# Designing a minibinder against a bacterial response regulator

The target is a bacterial two-component system response regulator, possibly a single domain of it.

Target sequence: MFRLSRAAEYKDEDTGMHIRRIGRYAAQIAETMGLPAEQIESFLYAAPMHDIGKIGIPDHILLKPGTLTPQEWEIMKQHTIIGANILEGAASEIIKQGAVIALNHHEKWDGSGYPNGLKGENIPLAGRITAIVDVFDALTSKRPYRLQSFSVPEALKMIEENVGKQFDPEIYRALQGSLKNILAIKEHH

Starting binder: SISKEAEEIAKEIAKEAKDGDFYELVVKFFKAVRKFRKNSKNKDDDDIIKITREVLEFLIKLFLKS

Backbone model:
Amino acid sequence: MFRLSRAAEYKDEDTGMHIRRIGRYAAQIAETMGLPAEQIESFLYAAPMHDIGKIGIPDHILLKPGTLTPQEWEIMKQHTIIGANILEGAASEIIKQGAVIALNHHEKWDGSGYPNGLKGENIPLAGRITAIVDVFDALTSKRPYRLQSFSVPEALKMIEENVGKQFDPEIYRALQGSLKNILAIKEHH
Amino acid sequence: SISKEAEEIAKEIAKEAKDGDFYELVVKFFKAVRKFRKNSKNKDDDDIIKITREVLEFLIKLFLKS
């Protein structure tokens, strides 16, 4: 799978377009799955906060070009826990959902993710939804330092190859069922 | 105090993002807190986390009231 440099991802976040798409993609998938209206709306604001814990990652790791060492990678993984710590103490339900998302958006359906190695439905639904839309956006979005983005069909094929491993099959079906609306969001952001 | 620092940071962010939407507010928030952490020599990681949380709560209250 194509890997983006961390510096490119960081600078793309400065425009706000990534987080706008992520919030709207996540809400659309939640709507397609029939979740309650309040939960659908909470994704618009909570999913954009999934990487807030990166404020706790040293710049020499966060912005390092190329591959991280195993030790640097263990530090980078902490953004999930740091993000959850920042958000868990809050009274707002939007922020509480954000804490769930921050902690869990790198868990993988097969249990090979982080920080806790949760598997299957033990991963909170909000984390499973955010995981797939984050990857979809990373594959399909134009980035300042990227050589090329993948077409939507290419991105869906790459995601499909990881269904049952990285991604929840039910969430992938919801993404497919949301595709017309997802494309409309992508075109306007 | 940490609460006073957080309020001052939040007010500055809100001023800089007053014409933007929620997502511009979040972007300004990330930038401001990261800058604060880099410039703060008197704060440990727990204090930075507490300030970050309080800034965010203040901004969310402002956003929800507008």

All structures and outcomes here are computed predictions, untested by experiment.

## Candidate 1

In the starting binder, Val27, Phe29 and Phe63 touch target Asp14, Ile52 and Tyr45 respectively, while Arg53 hydrogen-bonds to the target backbone at Asn85 and Ile86. What does p.Val27Tyr + p.Phe29Glu + p.Arg53Trp + p.Phe63Ile do?

Predicted affinity is far lower, so the starting design remains the baseline. No reliable binding pose emerges, but placing a charge against target Ile52 and removing arginine's hydrogen-bonding group are plausible costs.

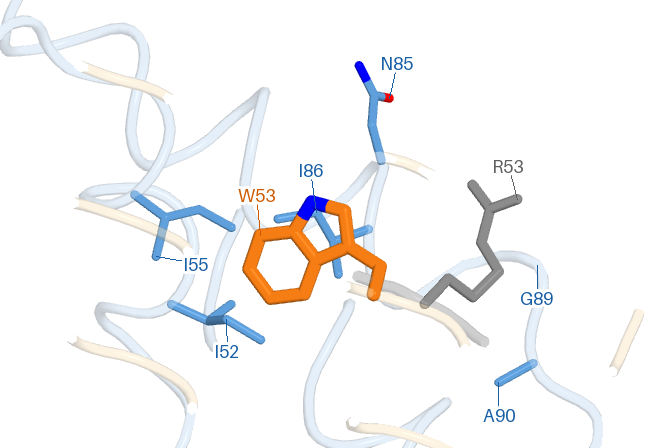
The p.Arg53Trp variant is overlaid on the earlier pose near target Asn85 and Ile86, with the old side chain gray, the new orange and target residues blue. The close-ups each come from a single predicted structure, whose polar contacts are dashed; only those that persist from model to model count as bonds in the text.

## Candidate 2

Binder Phe22 rests on target Tyr45 and Met49, while binder Tyr23 and Arg37 hydrogen-bond to the target backbone, at Leu44 and at Ile55 and Gly56 respectively. How does p.Phe22Tyr + p.Tyr23Phe + p.Arg37Tyr fare?

The modelled interface improves, giving a new baseline. Tyr22 bonds to the backbone of target Tyr45, while Phe23 and Tyr37 trade hydrogen bonds for packing against the same partners. Aromatic rings may suit these patches, though no substitution is isolated.

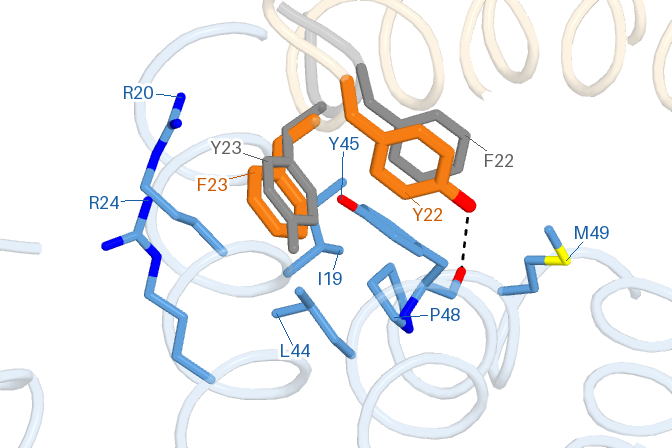
Substitutions p.Tyr23Phe + p.Phe22Tyr appear beside target Leu44, Tyr45 and Pro48.

## Candidate 3

What follows from p.Phe30Asn + p.Lys31Gln + p.Leu64Gly, given that binder Phe30 lies against target Ile52 and the other two make little contact?

The candidate underperforms in silico. Asn30 only grazes target Ile52 and Ile55, and binder Tyr37 loses its packing. Removing a large hydrophobic ring probably hurts, and glycine may also loosen the helix.

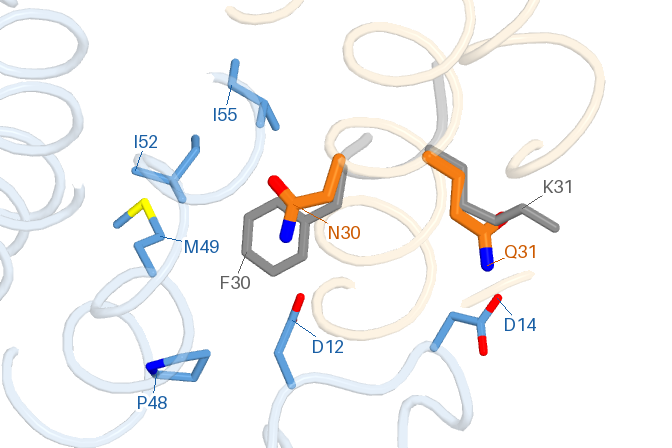
Target Asp14, Ile52 and Ile55 are drawn with p.Phe30Asn + p.Lys31Gln.

## Candidate 4

Binder Val27 and Ile60 meet target Ile19 and Ile95 respectively. What happens with p.Val27Asn + p.Ile60Lys?

The modelled interface deteriorates sharply. Asn27 touches target Gly16 instead, and Lys60 merely brushes target Ser92 and Ile95. Lysine's charge likely suits that nonpolar spot poorly, although either substitution could contribute.

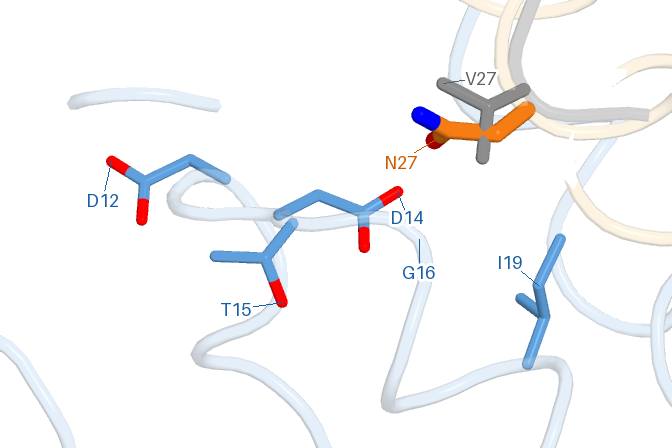
Substitution p.Val27Asn is shown near target Gly16 and Ile19.

## Candidate 5

Binder Phe23 sits among target Ile19, Arg20, Leu44 and Pro48, and binder Tyr37 covers target Ile55 and Gly56. How does p.Phe23Tyr + p.Tyr37Asn compare?

It is inferior by the score. Tyr23 and Asn37 bond to the target backbone at Leu44 and Ile55, but stop packing against those residues. As in candidate 2, packing seems worth more here than the hydrogen bonds.

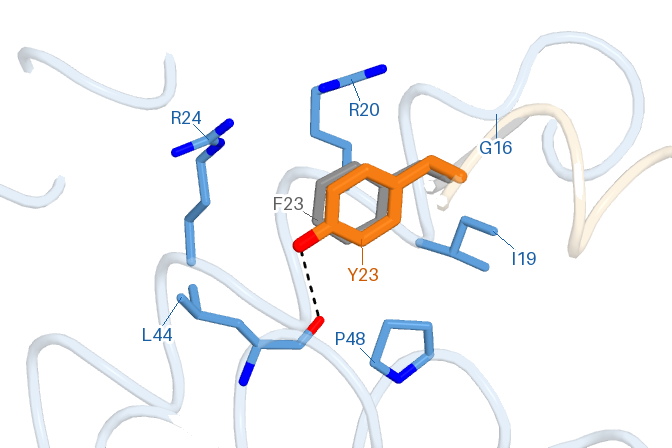
Target Arg20, Leu44 and Pro48 surround p.Phe23Tyr.

## Candidate 6

Binder Arg34 forms a salt bridge with target Asp59, and both it and binder Arg53 hydrogen-bond to the target backbone. What comes of p.Arg34Tyr + p.Arg53Lys?

Predicted affinity is lower. Tyr34 touches target Ile55 and bonds to Asp59, and Lys53 rests on target Ile86, but neither keeps the backbone bonds. Arginine's branched tip can reach several carbonyls at once, which probably matters beyond its charge.

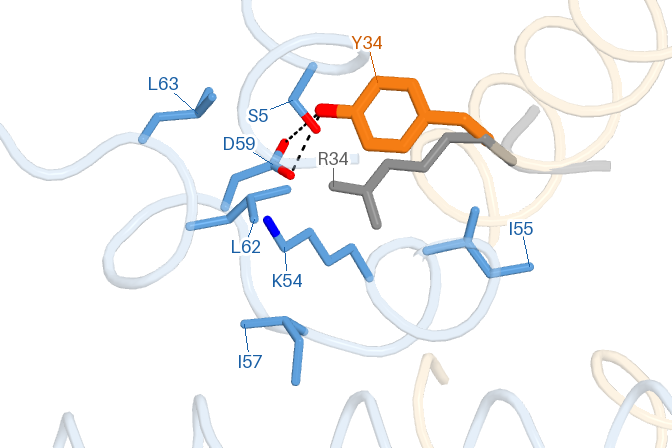
Substitution p.Arg34Tyr appears with target Lys54, Ile55 and Asp59.

## Candidate 7

With binder Val26 and Val27 both touching target Ile19, what does p.Val26Ile + p.Val27Ser bring?

It outperforms the baseline in silico and replaces it. Ile26 stays against target Ile19, perhaps filling the space more fully, while Ser27 hydrogen-bonds to the backbone of target Gly16. A small hydroxyl-bearing side chain may fit well beside this loop.

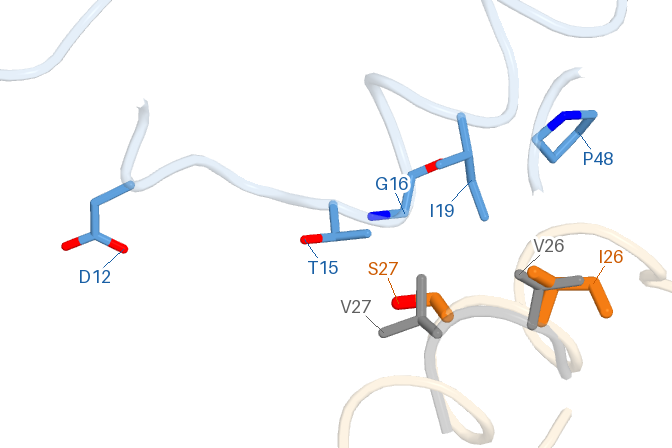
Target Gly16 and Ile19 are shown beside p.Val27Ser + p.Val26Ile.

## Candidate 8

Binder Phe23, Phe29 and Ile49 contact target Leu44, Ile52 and Ile86 respectively, and binder Glu57 bonds to the target backbone at Ala91 and Ser92. Where does p.Phe23Leu + p.Phe29Met + p.Ile49Asp + p.Glu57Lys lead?

The combination is predicted to be severely damaging. Its pose is too uncertain to read contacts from, so the missing rings, the new charge and the charge reversal all remain suspects.

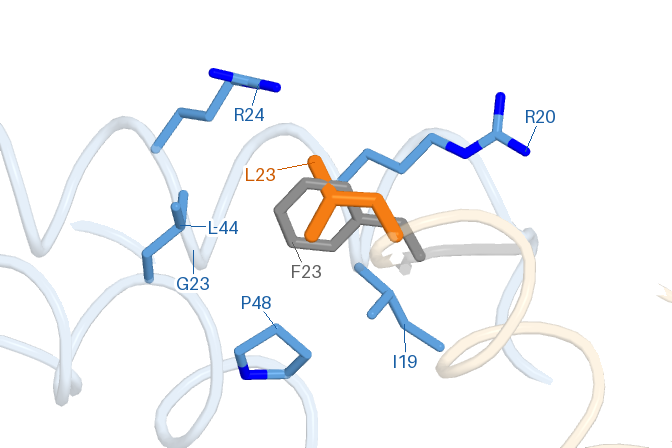
Substitution p.Phe23Leu is drawn with target Arg20, Leu44 and Pro48.

## Candidate 9

Binder Glu24 hardly reaches target Arg20, while binder Phe63 leans on target Tyr45. What is the effect of p.Glu24Ala + p.Phe63Tyr?

The pair is predicted to be tolerated, without gain, and the baseline stands. Ala24 remains marginal and Tyr63 has no persistent contact, suggesting that neither position contributes much.

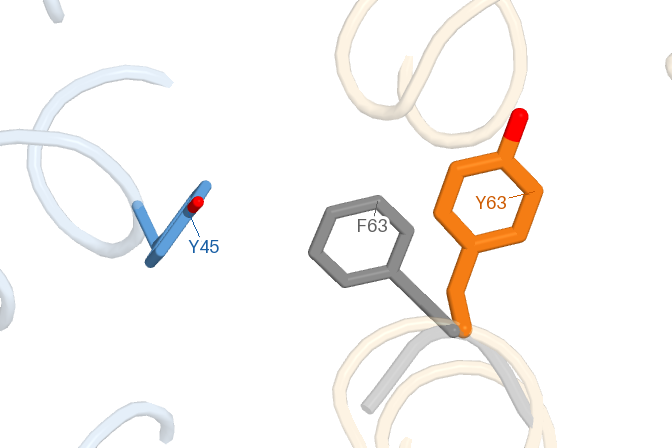
Target Tyr45 appears with p.Phe63Tyr.

## Candidate 10

Binder Val33 skims target Ile55, binder Ile49 meets target Ile86, and binder Asp45 and Leu62 lack regular partners. How does p.Val33Ser + p.Asp45Phe + p.Ile49Met + p.Leu62Asp perform?

Predicted affinity is higher, and all four enter the baseline. Ser33 settles against target Ile55, Phe45 reaches target Gly56 and Ile82, and binder Met49 spans target Asn85 and Ile86. Asp62 stays unengaged. The broader packing plausibly explains the gain, though the credit cannot be divided.

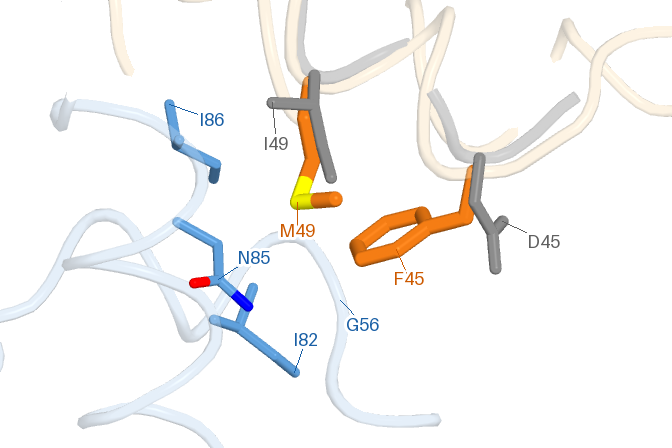
Substitutions p.Ile49Met + p.Asp45Phe are shown with target Gly56, Ile82, Asn85 and Ile86.

## Candidate 11

Binder Glu24 and Ser27 now touch the target only lightly, Arg53 bonds to the backbone of target Ile86 and Glu88, and binder Leu56 contacts target Met49 and Ile95. What about p.Glu24Met + p.Ser27Pro + p.Arg53Gln + p.Leu56Val?

It is far inferior by the score. Gln53 lacks the backbone bonds, Val56 leaves target Met49, and binder Phe30 loses target Met49 and Ile52. Pro27 meets target Asp14 but may distort its own helix, compounding these losses.

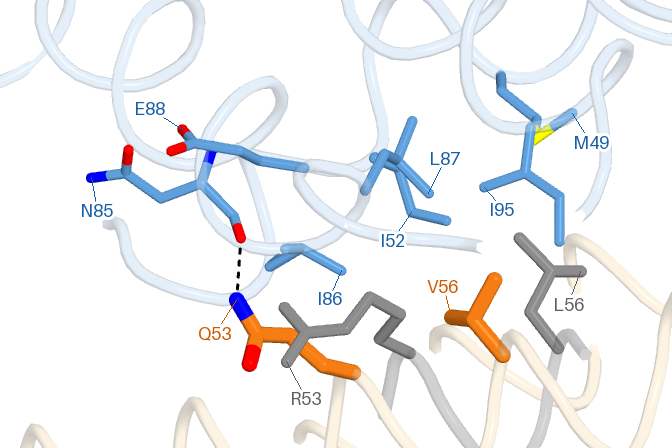
Target Met49, Ile86 and Ile95 accompany p.Arg53Gln + p.Leu56Val.

## Candidate 12

Binder Arg34 pairs with target Asp59, and binder Leu56 rests on target Met49 and Ile95. How does the interface respond to p.Arg34Glu + p.Leu56Ile?

The modelled interface deteriorates. Ile56 keeps both partners, whereas Glu34 touches target Tyr10, loses the salt bridge and backbone bonds, and brings negative charge near target Asp59. That makes the charge reversal the likelier cause.

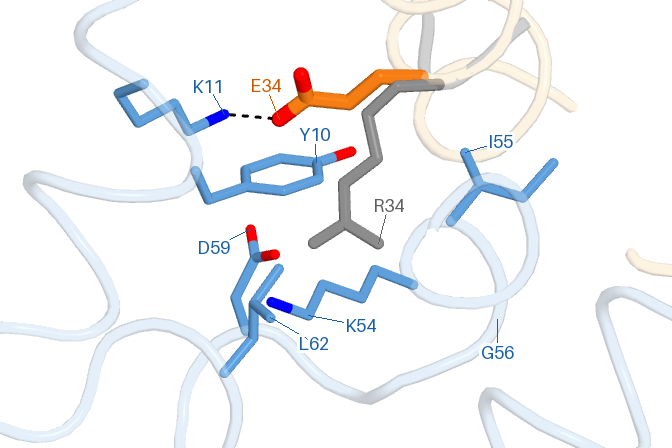
Substitution p.Arg34Glu appears near target Tyr10 and Asp59.

## Candidate 13

Binder Ile26 touches target Ile19, binder Lys31 brushes target Asp14, and binder Met49 covers target Asn85 and Ile86. What does p.Ile26Asn + p.Lys31Phe + p.Met49Leu yield?

It underperforms in silico. Phe31 gains target Tyr10, Asp12 and Thr15, but Leu49 loses target Asn85, and Asn26 sets a polar amide against target Ile19. Those costs may outweigh the added contacts.

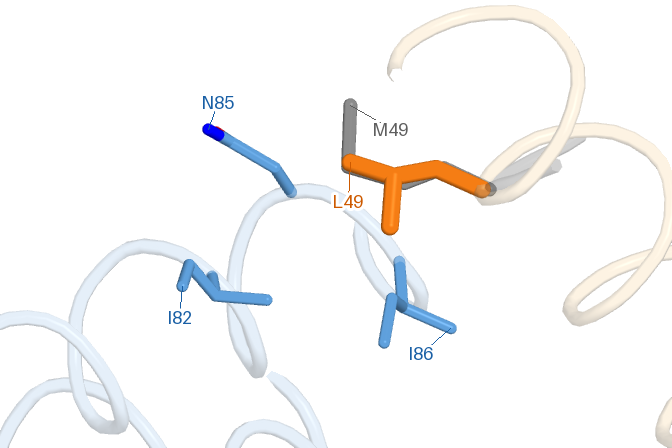
Target Ile82, Asn85 and Ile86 are drawn around p.Met49Leu.

## Candidate 14

Binder Phe30 nestles against target Ile19, Met49 and Ile52, while binder Glu24 and Leu64 are peripheral. How does p.Glu24Lys + p.Phe30Tyr + p.Leu64Met turn out?

Predicted affinity is essentially unchanged, so the baseline stays. Tyr30 bonds to the target backbone at Pro48, Met49, Asp51 and Ile52, Met64 meets target Tyr45 and Ile94, and Lys24 has no lasting partner. The contacts do not explain why nothing is gained.

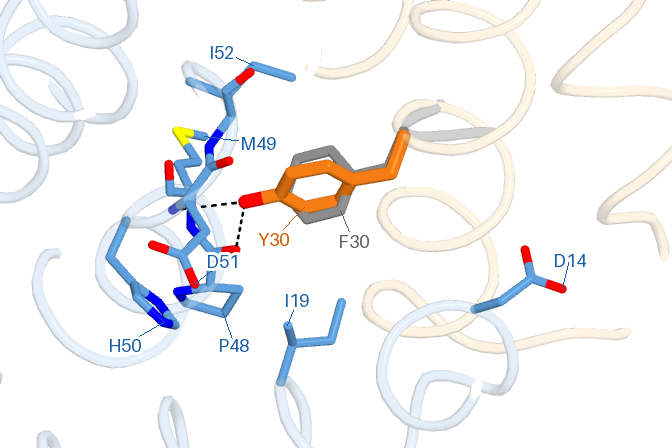
Substitution p.Phe30Tyr is shown with target Pro48, Met49, Asp51 and Ile52.

## Candidate 15

With binder Phe30 in that same hydrophobic patch and binder Thr52 against target Ile86, what results from p.Phe30Tyr + p.Thr52Val?

It is about level by the score and is not adopted. Tyr30 repeats its backbone bonds, and Val52 adds target Ile55. Perhaps the bonds only repay the cost of stripping water from the hydroxyl.

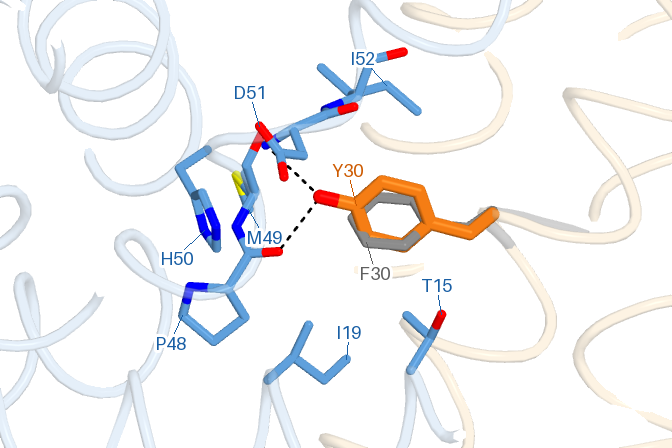
Target Ile19, Met49 and Ile52 appear beside p.Phe30Tyr.

## What the predictions favor

The best design is candidate 10, which also carries the substitutions of candidates 2 and 7. Its interface is confidently modelled, and its predicted affinity is far higher than the starting binder's.

Final binder: SISKEAEEIAKEIAKEAKDGDYFELISKFFKASRKFYKNSKNKDFDDIMKITREVLEFLIKDFLKS

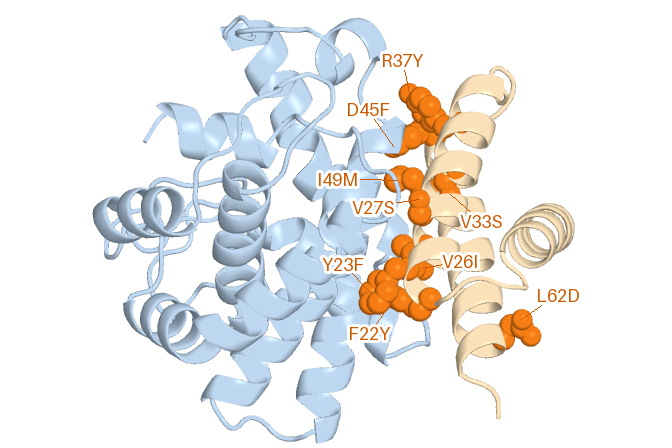
The final complex shows the target in pale blue and the binder in pale orange, with side chains that differ from the start as orange spheres.

The predictions favor broad hydrophobic packing from two binder helices. One offers aromatic rings at 22, 23, 29, 30 and 37, with isoleucine at 26, to target Ile19, Leu44, Tyr45, Ile52 and Ile55. The other presents Phe45, Met49, Leu56 and Ile60 to the target's Ile82, Ile86 and Ile95. Small serines fit at binder positions 27 and 33, and position 24 appears permissive.

Among polar contacts, they favor arginine at binder 34, for target Asp59 and the nearby backbone, and at binder 53, for the backbone of target Ile86 and Glu88. Binder Glu57 complements the target's Ala91–Ser92 loop.

Because substitutions always come in groups, individual lessons are inferences. Still, the predictions argue against replacing either arginine, removing the central rings, putting proline within a contact helix, or placing polar or charged side chains at binder 26, 49 or 60.